Nanobody mutations against a glutaredoxin family protein

The target was a glutaredoxin family protein from Cystobacterineae.

Target sequence: MKVDIYSKPSCSLCDEAIDVVERVRARIPFELRIISILEDPAAMMAWRYDIPVVVMDGEPAFKHRVDEAAFEARLRRG

Starting nanobody, numbered sequentially along the chain: EVQLVESGGGVVQPGGSLRLSCAASGFIFSVGGMYWYRQAAGIERELIAYISRTNSAYYVDSVKGRFTISRDNSENTMYLQMNSLRAEDTGLYYCARAGTRITGLIITFSPDFHWGQGTLVTVSS

All structures and binding outcomes described here were computed rather than measured.

1. Ser110→Gly, in CDR3 of the nanobody, left predicted binding about the same. The serine had a backbone hydrogen bond to target Arg25, whereas glycine only grazed target Arg25, Phe30 and Glu31. Binder Tyr35 gained a hydrogen bond to target Glu22 as binder Tyr50 lost its own. The serine appeared dispensable, and the starting design remained the template, meaning the best design so far.

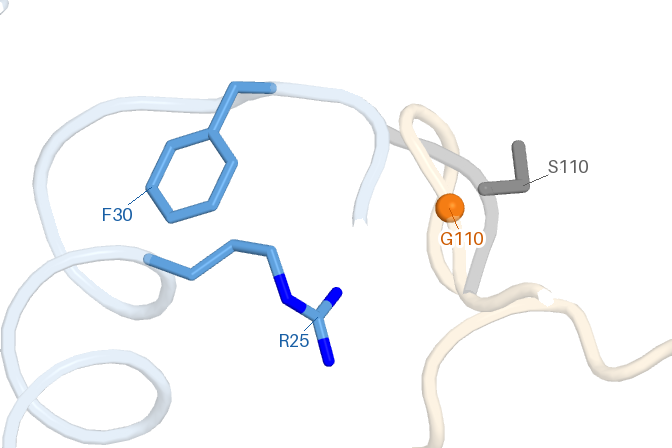
Ser110→Gly is shown with the old side chain in gray, the new residue in orange and target Arg25 and Phe30 in blue. Dashes in these pictures mark polar contacts in a single prediction; a bond that most other predictions lack is treated as absent in the text.

2. Leu105→Gly + Phe109→Tyr, both in CDR3, made no appreciable difference to predicted affinity and were not kept. Glycine gave up leucine's packing against target Ser36 and Glu39 but preserved the backbone hydrogen bond with Ser36. Tyrosine, like phenylalanine, bonded to the backbone of target Leu32 and rested against Leu32 and Ile34. The intact backbone pairing may explain the tolerance.

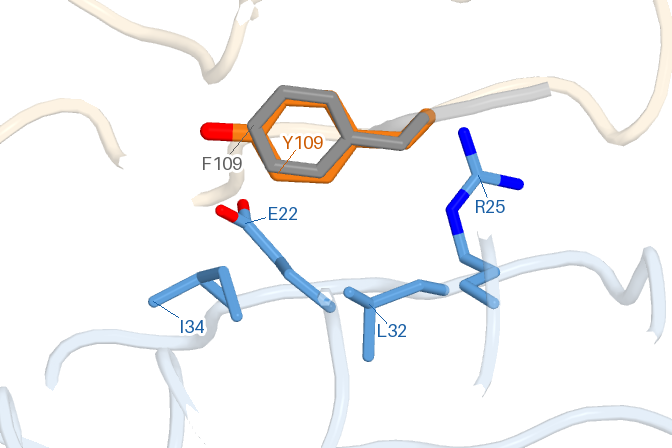
Phe109→Tyr is shown with target Glu22, Arg25, Leu32 and Ile34.

3. Tyr50→Trp + Phe109→Tyr gave weaker predicted binding than the template. In CDR2, tryptophan spread over Asp19, Glu22 and Arg23 of the target helix without tyrosine's hydrogen bond to Glu22, and binder Tyr35 lost its bond to the Glu22 backbone. Tyr109 added a backbone bond to target Arg25. The larger ring may have crowded the helix, though neither mutation was isolated.

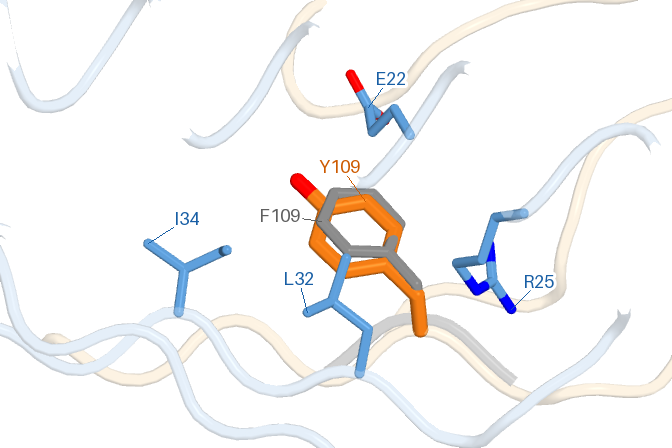
Target Glu22, Arg25, Leu32 and Ile34 appear around Phe109→Tyr.

4. Ile28→Thr + Phe109→Tyr was disfavored by the calculation. Neither residue at CDR1 position 28 made lasting contact with the target, and Tyr109 reproduced phenylalanine's contacts with target Leu32 and Ile34. The contacts did not explain the decline.

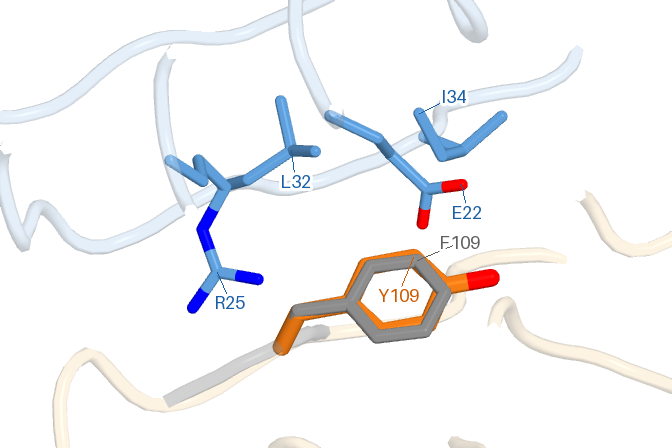
Phe109→Tyr is drawn beside target Glu22, Arg25, Leu32 and Ile34.

5. With Leu105→Lys + Asp112→Tyr, both in CDR3, predicted affinity rose, and this mutant became the template. Lysine exchanged leucine's backbone pairing with target Ser36 for a hydrogen bond to the Glu39 backbone and packing against Glu39 and Asp40. Position 112 had no persistent contact before or after. A positive side chain plausibly suited that acidic patch, but either mutation could have supplied the gain.

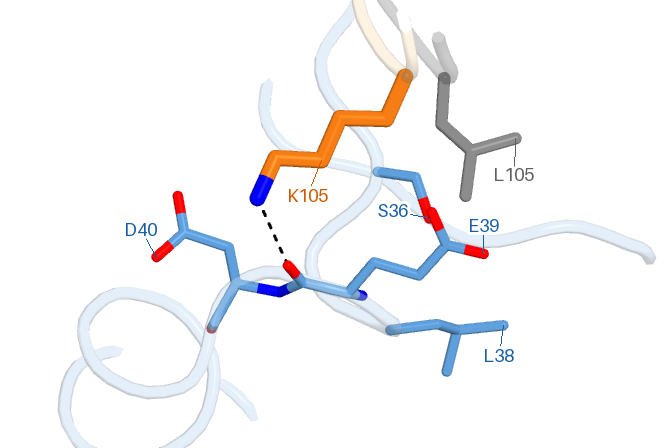
Leu105→Lys is shown with target Ser36, Leu38, Glu39 and Asp40.

6. Lys105→Gly + Phe109→Tyr had lower predicted affinity than the new template. Glycine lost lysine's hold on target Glu39 and Asp40, retaining only glancing contact nearby. Tyrosine stayed against target Leu32 and Ile34 but lacked the packing on Arg25 that phenylalanine made in this template. Either loss could have contributed.

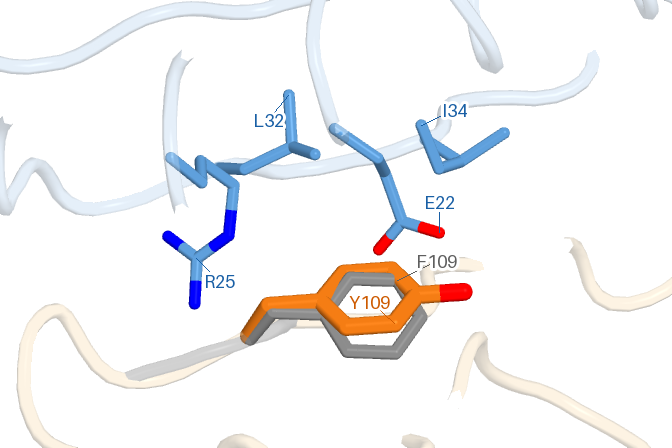
The close-up shows Phe109→Tyr with target Glu22, Arg25, Leu32 and Ile34.

7. Arg53→Met, in CDR2, weakened predicted binding. Arginine's salt bridge with target Asp15 gave way to nonpolar packing against Ile18. Binder Ser52 gained a hydrogen bond to target Asp19, but the new contacts apparently did not make up for the charge pair.

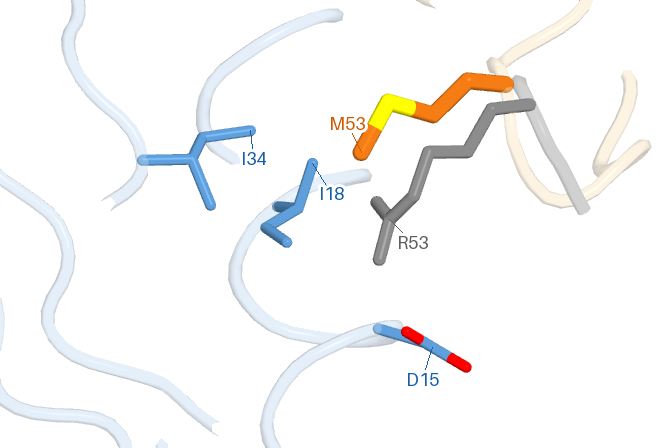
Arg53→Met is shown with target Asp15, Ile18 and Ile34.

8. After Tyr35→Arg, in CDR1, predicted affinity fell. Arginine preserved tyrosine's hydrogen bond to the backbone of target Glu22 and its packing against Ala26, and added a salt bridge with Glu22. It also brought positive charge close to target Arg25. That repulsion, or the loss of the aromatic ring, may have outweighed the salt bridge.

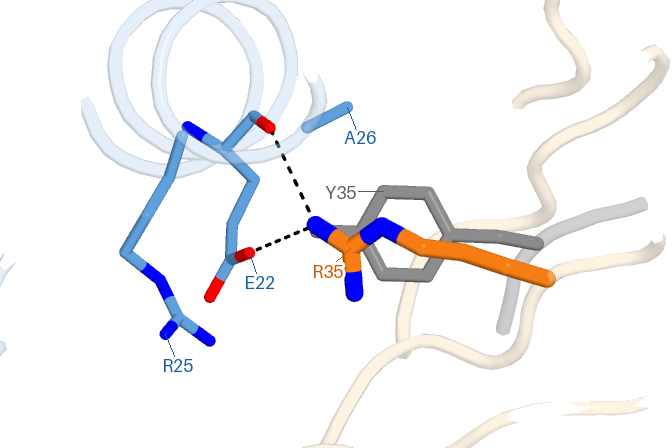
Tyr35→Arg is drawn beside target Glu22, Arg25 and Ala26.

9. Tyr50→Phe was favored by the calculation and carried forward. In the template, tyrosine lay against target Glu22 and Arg23 without the hydrogen bond it had made in the starting design. Phenylalanine kept that packing, while binder Gly33 gained a backbone hydrogen bond to target Glu22 and binder Ser52 bonded to target Asp19. Removing a hydroxyl with no partner on the target may have let the neighboring loops settle against the helix.

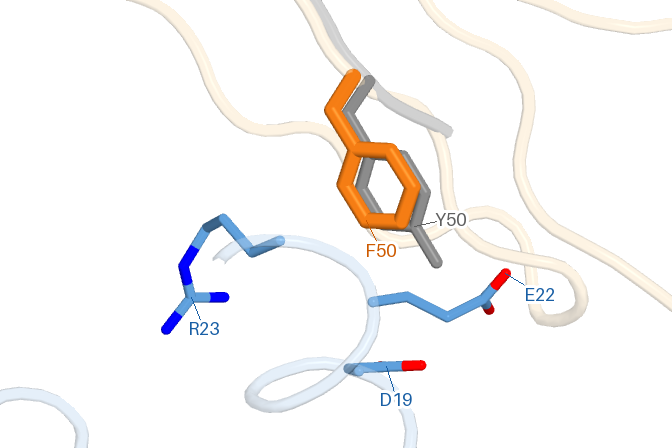
Tyr50→Phe is shown with target Asp19, Glu22 and Arg23.

10. Lys105→Gly + Ser110→Gly gave stronger predicted binding, and both mutations joined the template. Lysine's packing against target Glu39 and serine's backbone bond to target Arg25 disappeared, leaving the glycines with only faint contacts. However, Arg25 gained packing from binder Ala98 and a backbone hydrogen bond from binder Phe109, while Tyr112 replaced Pro111 against target Pro29. A more flexible CDR3 may have seated differently. Neither glycine had brought a gain in earlier mutants, so the benefit probably depended on context.

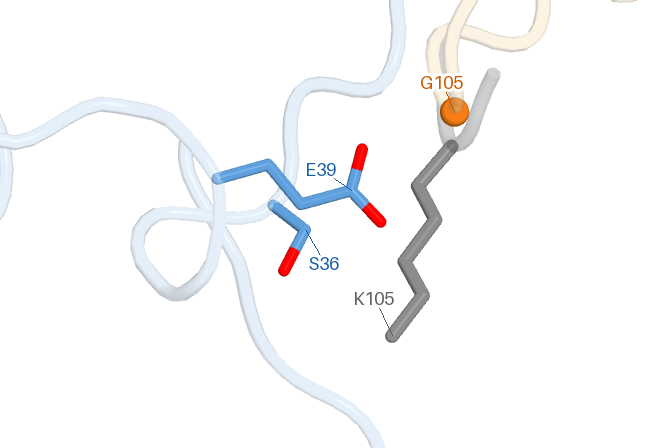
Lys105→Gly is shown with target Ser36 and Glu39.

11. Tyr35→His + Ile107→Glu made predicted binding far weaker. Histidine still touched target Ala26 but lost tyrosine's hydrogen bond and packing at Glu22, and the salt bridge from binder Arg53 to target Asp15 also vanished. In CDR3, Glu107 kept the backbone pairing with target Ile34, although a carboxylate may have been unwelcome near that nonpolar residue. The share of each mutation was unresolved.

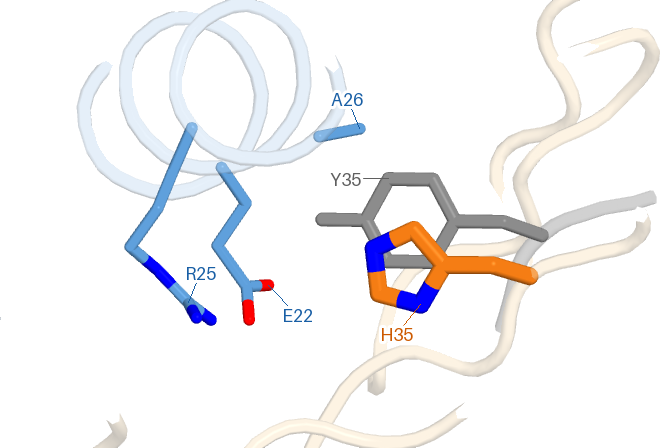
Target Glu22, Arg25 and Ala26 appear beside Tyr35→His.

12. For Arg53→Gln + Gly110→Ser, predicted affinity was lower. Glutamine lost the salt bridge with target Asp15 and merely brushed Glu22. Serine recovered its backbone bond to target Arg25, while binder Ala98 and Phe109 lost their contacts with that residue. The result agreed with the cost of removing Arg53 in mutant 7, though the CDR3 change may have added to it.

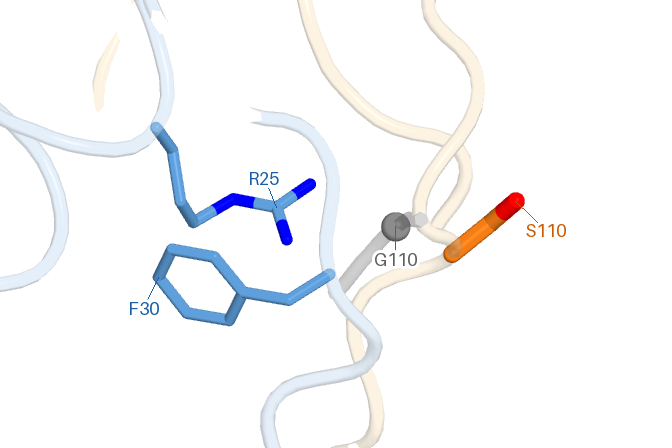
Gly110→Ser is shown with target Arg25 and Phe30.

13. The calculation disfavored Ala57→Thr, in CDR2. Neither side chain engaged the target consistently. Elsewhere, binder Ser56 gained a hydrogen bond to target Asp19, and binder Phe109 lost its backbone bond to target Arg25. The effect was presumably indirect, and the contacts gave no clear cause.

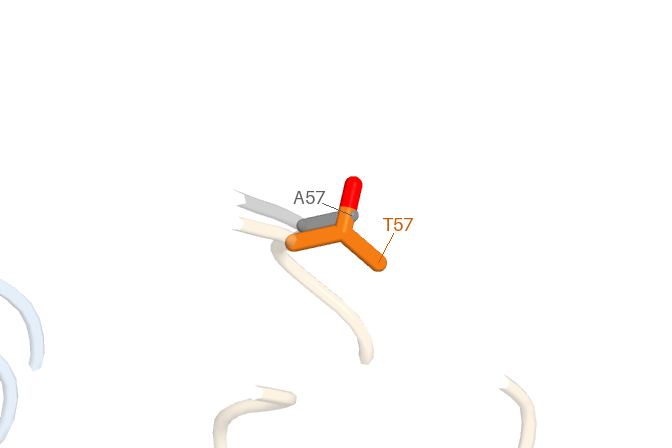
Ala57→Thr is shown with no target residue close enough to be drawn.

14. With Ser52→Tyr + Phe109→Tyr, predicted affinity fell sharply. In CDR2, Tyr52 still lay against target Asp19 but lacked serine's hydrogen bond to it, and Tyr109 lost the backbone bond to target Arg25. Binder Tyr58 also lost its bond to target Arg23, and binder Ile107 its backbone pairing with target Ile34. Added bulk at position 52 may have displaced the nanobody along both helix and strand, though that mutation was not tested alone.

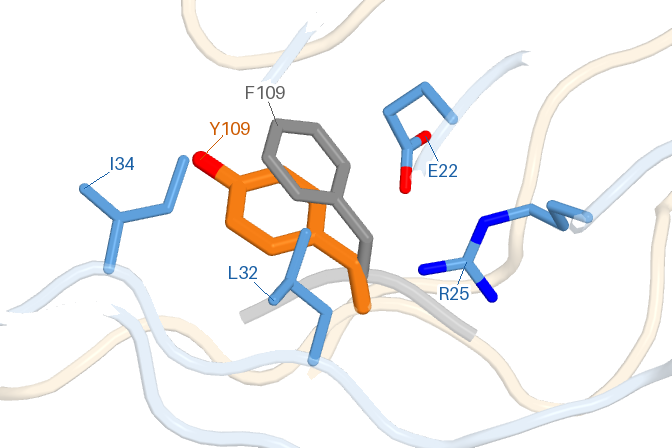
Phe109→Tyr appears with target Glu22, Arg25, Leu32 and Ile34.

15. Arg53→Tyr + Gly110→Gln was strongly disfavored by the calculation. Tyrosine replaced the salt bridge to target Asp15 with a hydrogen bond and leaned on Ile18. Glutamine made a backbone bond to target Arg25, but binder Ala98 and Phe109 lost their contacts there, and binder Tyr112 left target Pro29. The missing charge pair and altered CDR3 seating may both have mattered.

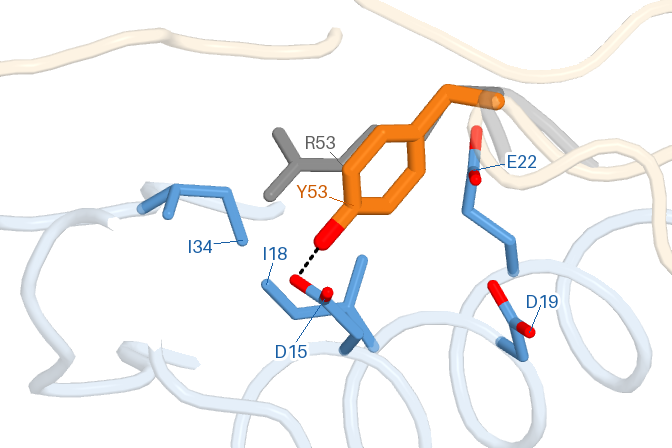
Arg53→Tyr is shown with target Asp15, Ile18, Asp19, Glu22 and Ile34.

16. Phe50→Tyr + Gly110→Ser restored two starting residues and weakened predicted binding. Tyrosine formed a hydrogen bond to target Glu22 but no longer packed against Arg23. Serine again bonded to target Arg25 through the backbone as the contacts from binder Ala98 and Phe109 disappeared. The restored hydrogen bonds seemed to be worth less than the contacts they replaced.

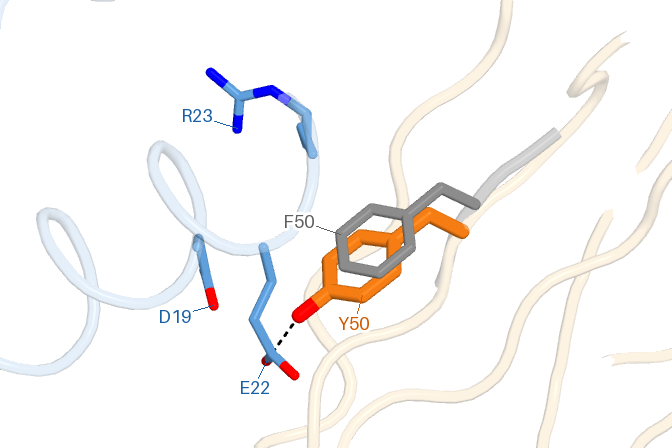
Phe50→Tyr is drawn beside target Asp19, Glu22 and Arg23.

17. Gly105→Tyr + Phe109→Asp had far lower predicted affinity. Tyr105 added packing against target Ile35, Glu39 and Asp40, with a hydrogen bond to Asp40. Asp109 kept the backbone bonds but lost the ring's packing on target Leu32 and Ile34 and placed negative charge near Glu22. The aspartate was the likelier cause on chemical grounds, although the paired mutations could not establish this.

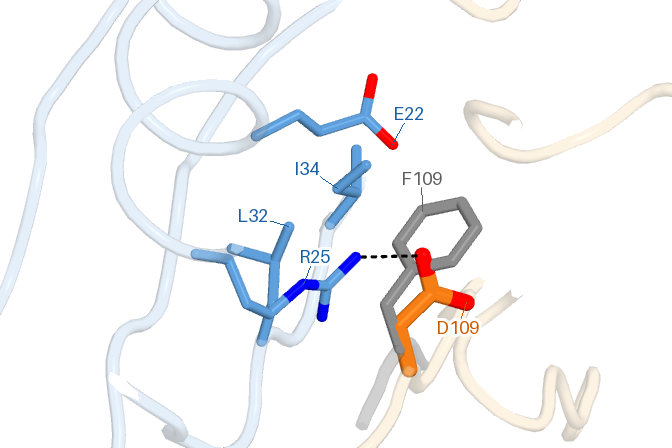
Phe109→Asp is shown with target Glu22, Arg25, Leu32 and Ile34.

18. For Phe50→Asn + Pro111→Leu, predicted binding was much weaker. Asparagine scarcely reached target Arg23, where phenylalanine had covered both Glu22 and Arg23. In CDR3, Leu111 contacted target Pro29 and Phe30 instead of Phe30 and Glu31, and binder Ala98 and Phe109 lost their contacts with target Arg25. New backbone bonds from binder Gly105 and Gly110 apparently could not offset the loss of the aromatic ring, the rigid proline or both.

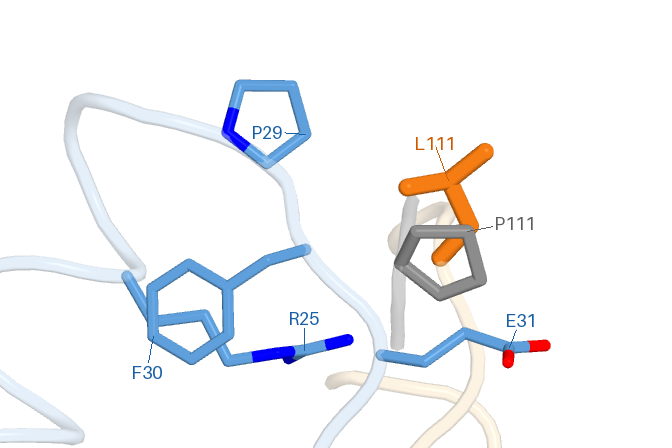
Pro111→Leu is shown with target Arg25, Pro29, Phe30 and Glu31.

The best design overall was mutant 10, which differed from the start by Tyr50→Phe + Leu105→Gly + Ser110→Gly + Asp112→Tyr. Its predicted binding was far stronger than that of the starting nanobody, and its interface was modelled with confidence.

Final sequence: EVQLVESGGGVVQPGGSLRLSCAASGFIFSVGGMYWYRQAAGIERELIAFISRTNSAYYVDSVKGRFTISRDNSENTMYLQMNSLRAEDTGLYYCARAGTRITGGIITFGPYFHWGQGTLVTVSS

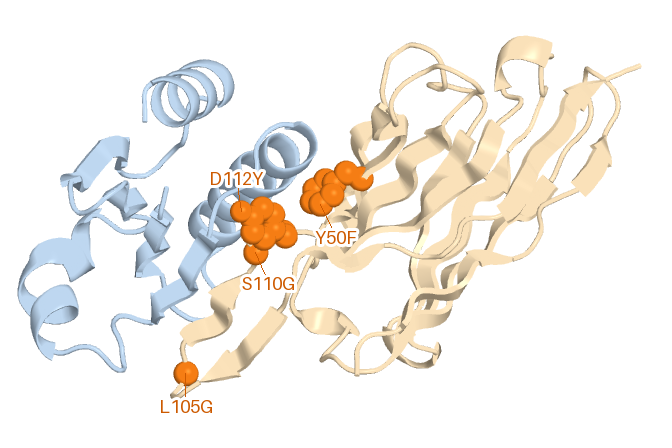
The final complex is shown with the target in pale blue, the binder in pale orange and the side chains that differ from the start as orange spheres.

The predictions favored a binder that held both the target's helix and its neighboring strand. Along the helix, they preferred positively charged Arg53 opposite target Asp15, Phe50 against target Glu22 and Arg23, and Tyr35 against target Glu22 and Ala26, each supported by a single mutation. Small, polar Ser52 appeared to suit target Asp19. Binder Tyr37, Leu47, Thr54 and Tyr58 also contacted the helix but were never varied.

Along the strand, the favored design paired the backbones of binder Ile107 and Phe109 with target Ile34 and Leu32, with the nonpolar ring of Phe109 covering both. Flexible Gly105 and Gly110 and aromatic Tyr112 were favored only in combinations. The calculations argued against removing the charge at binder position 53, or placing arginine at 35 or threonine at 57. Less directly, paired mutations argued against bulk at 52, tryptophan or asparagine at 50, acidic residues at 107 or 109, and tyrosine at 109.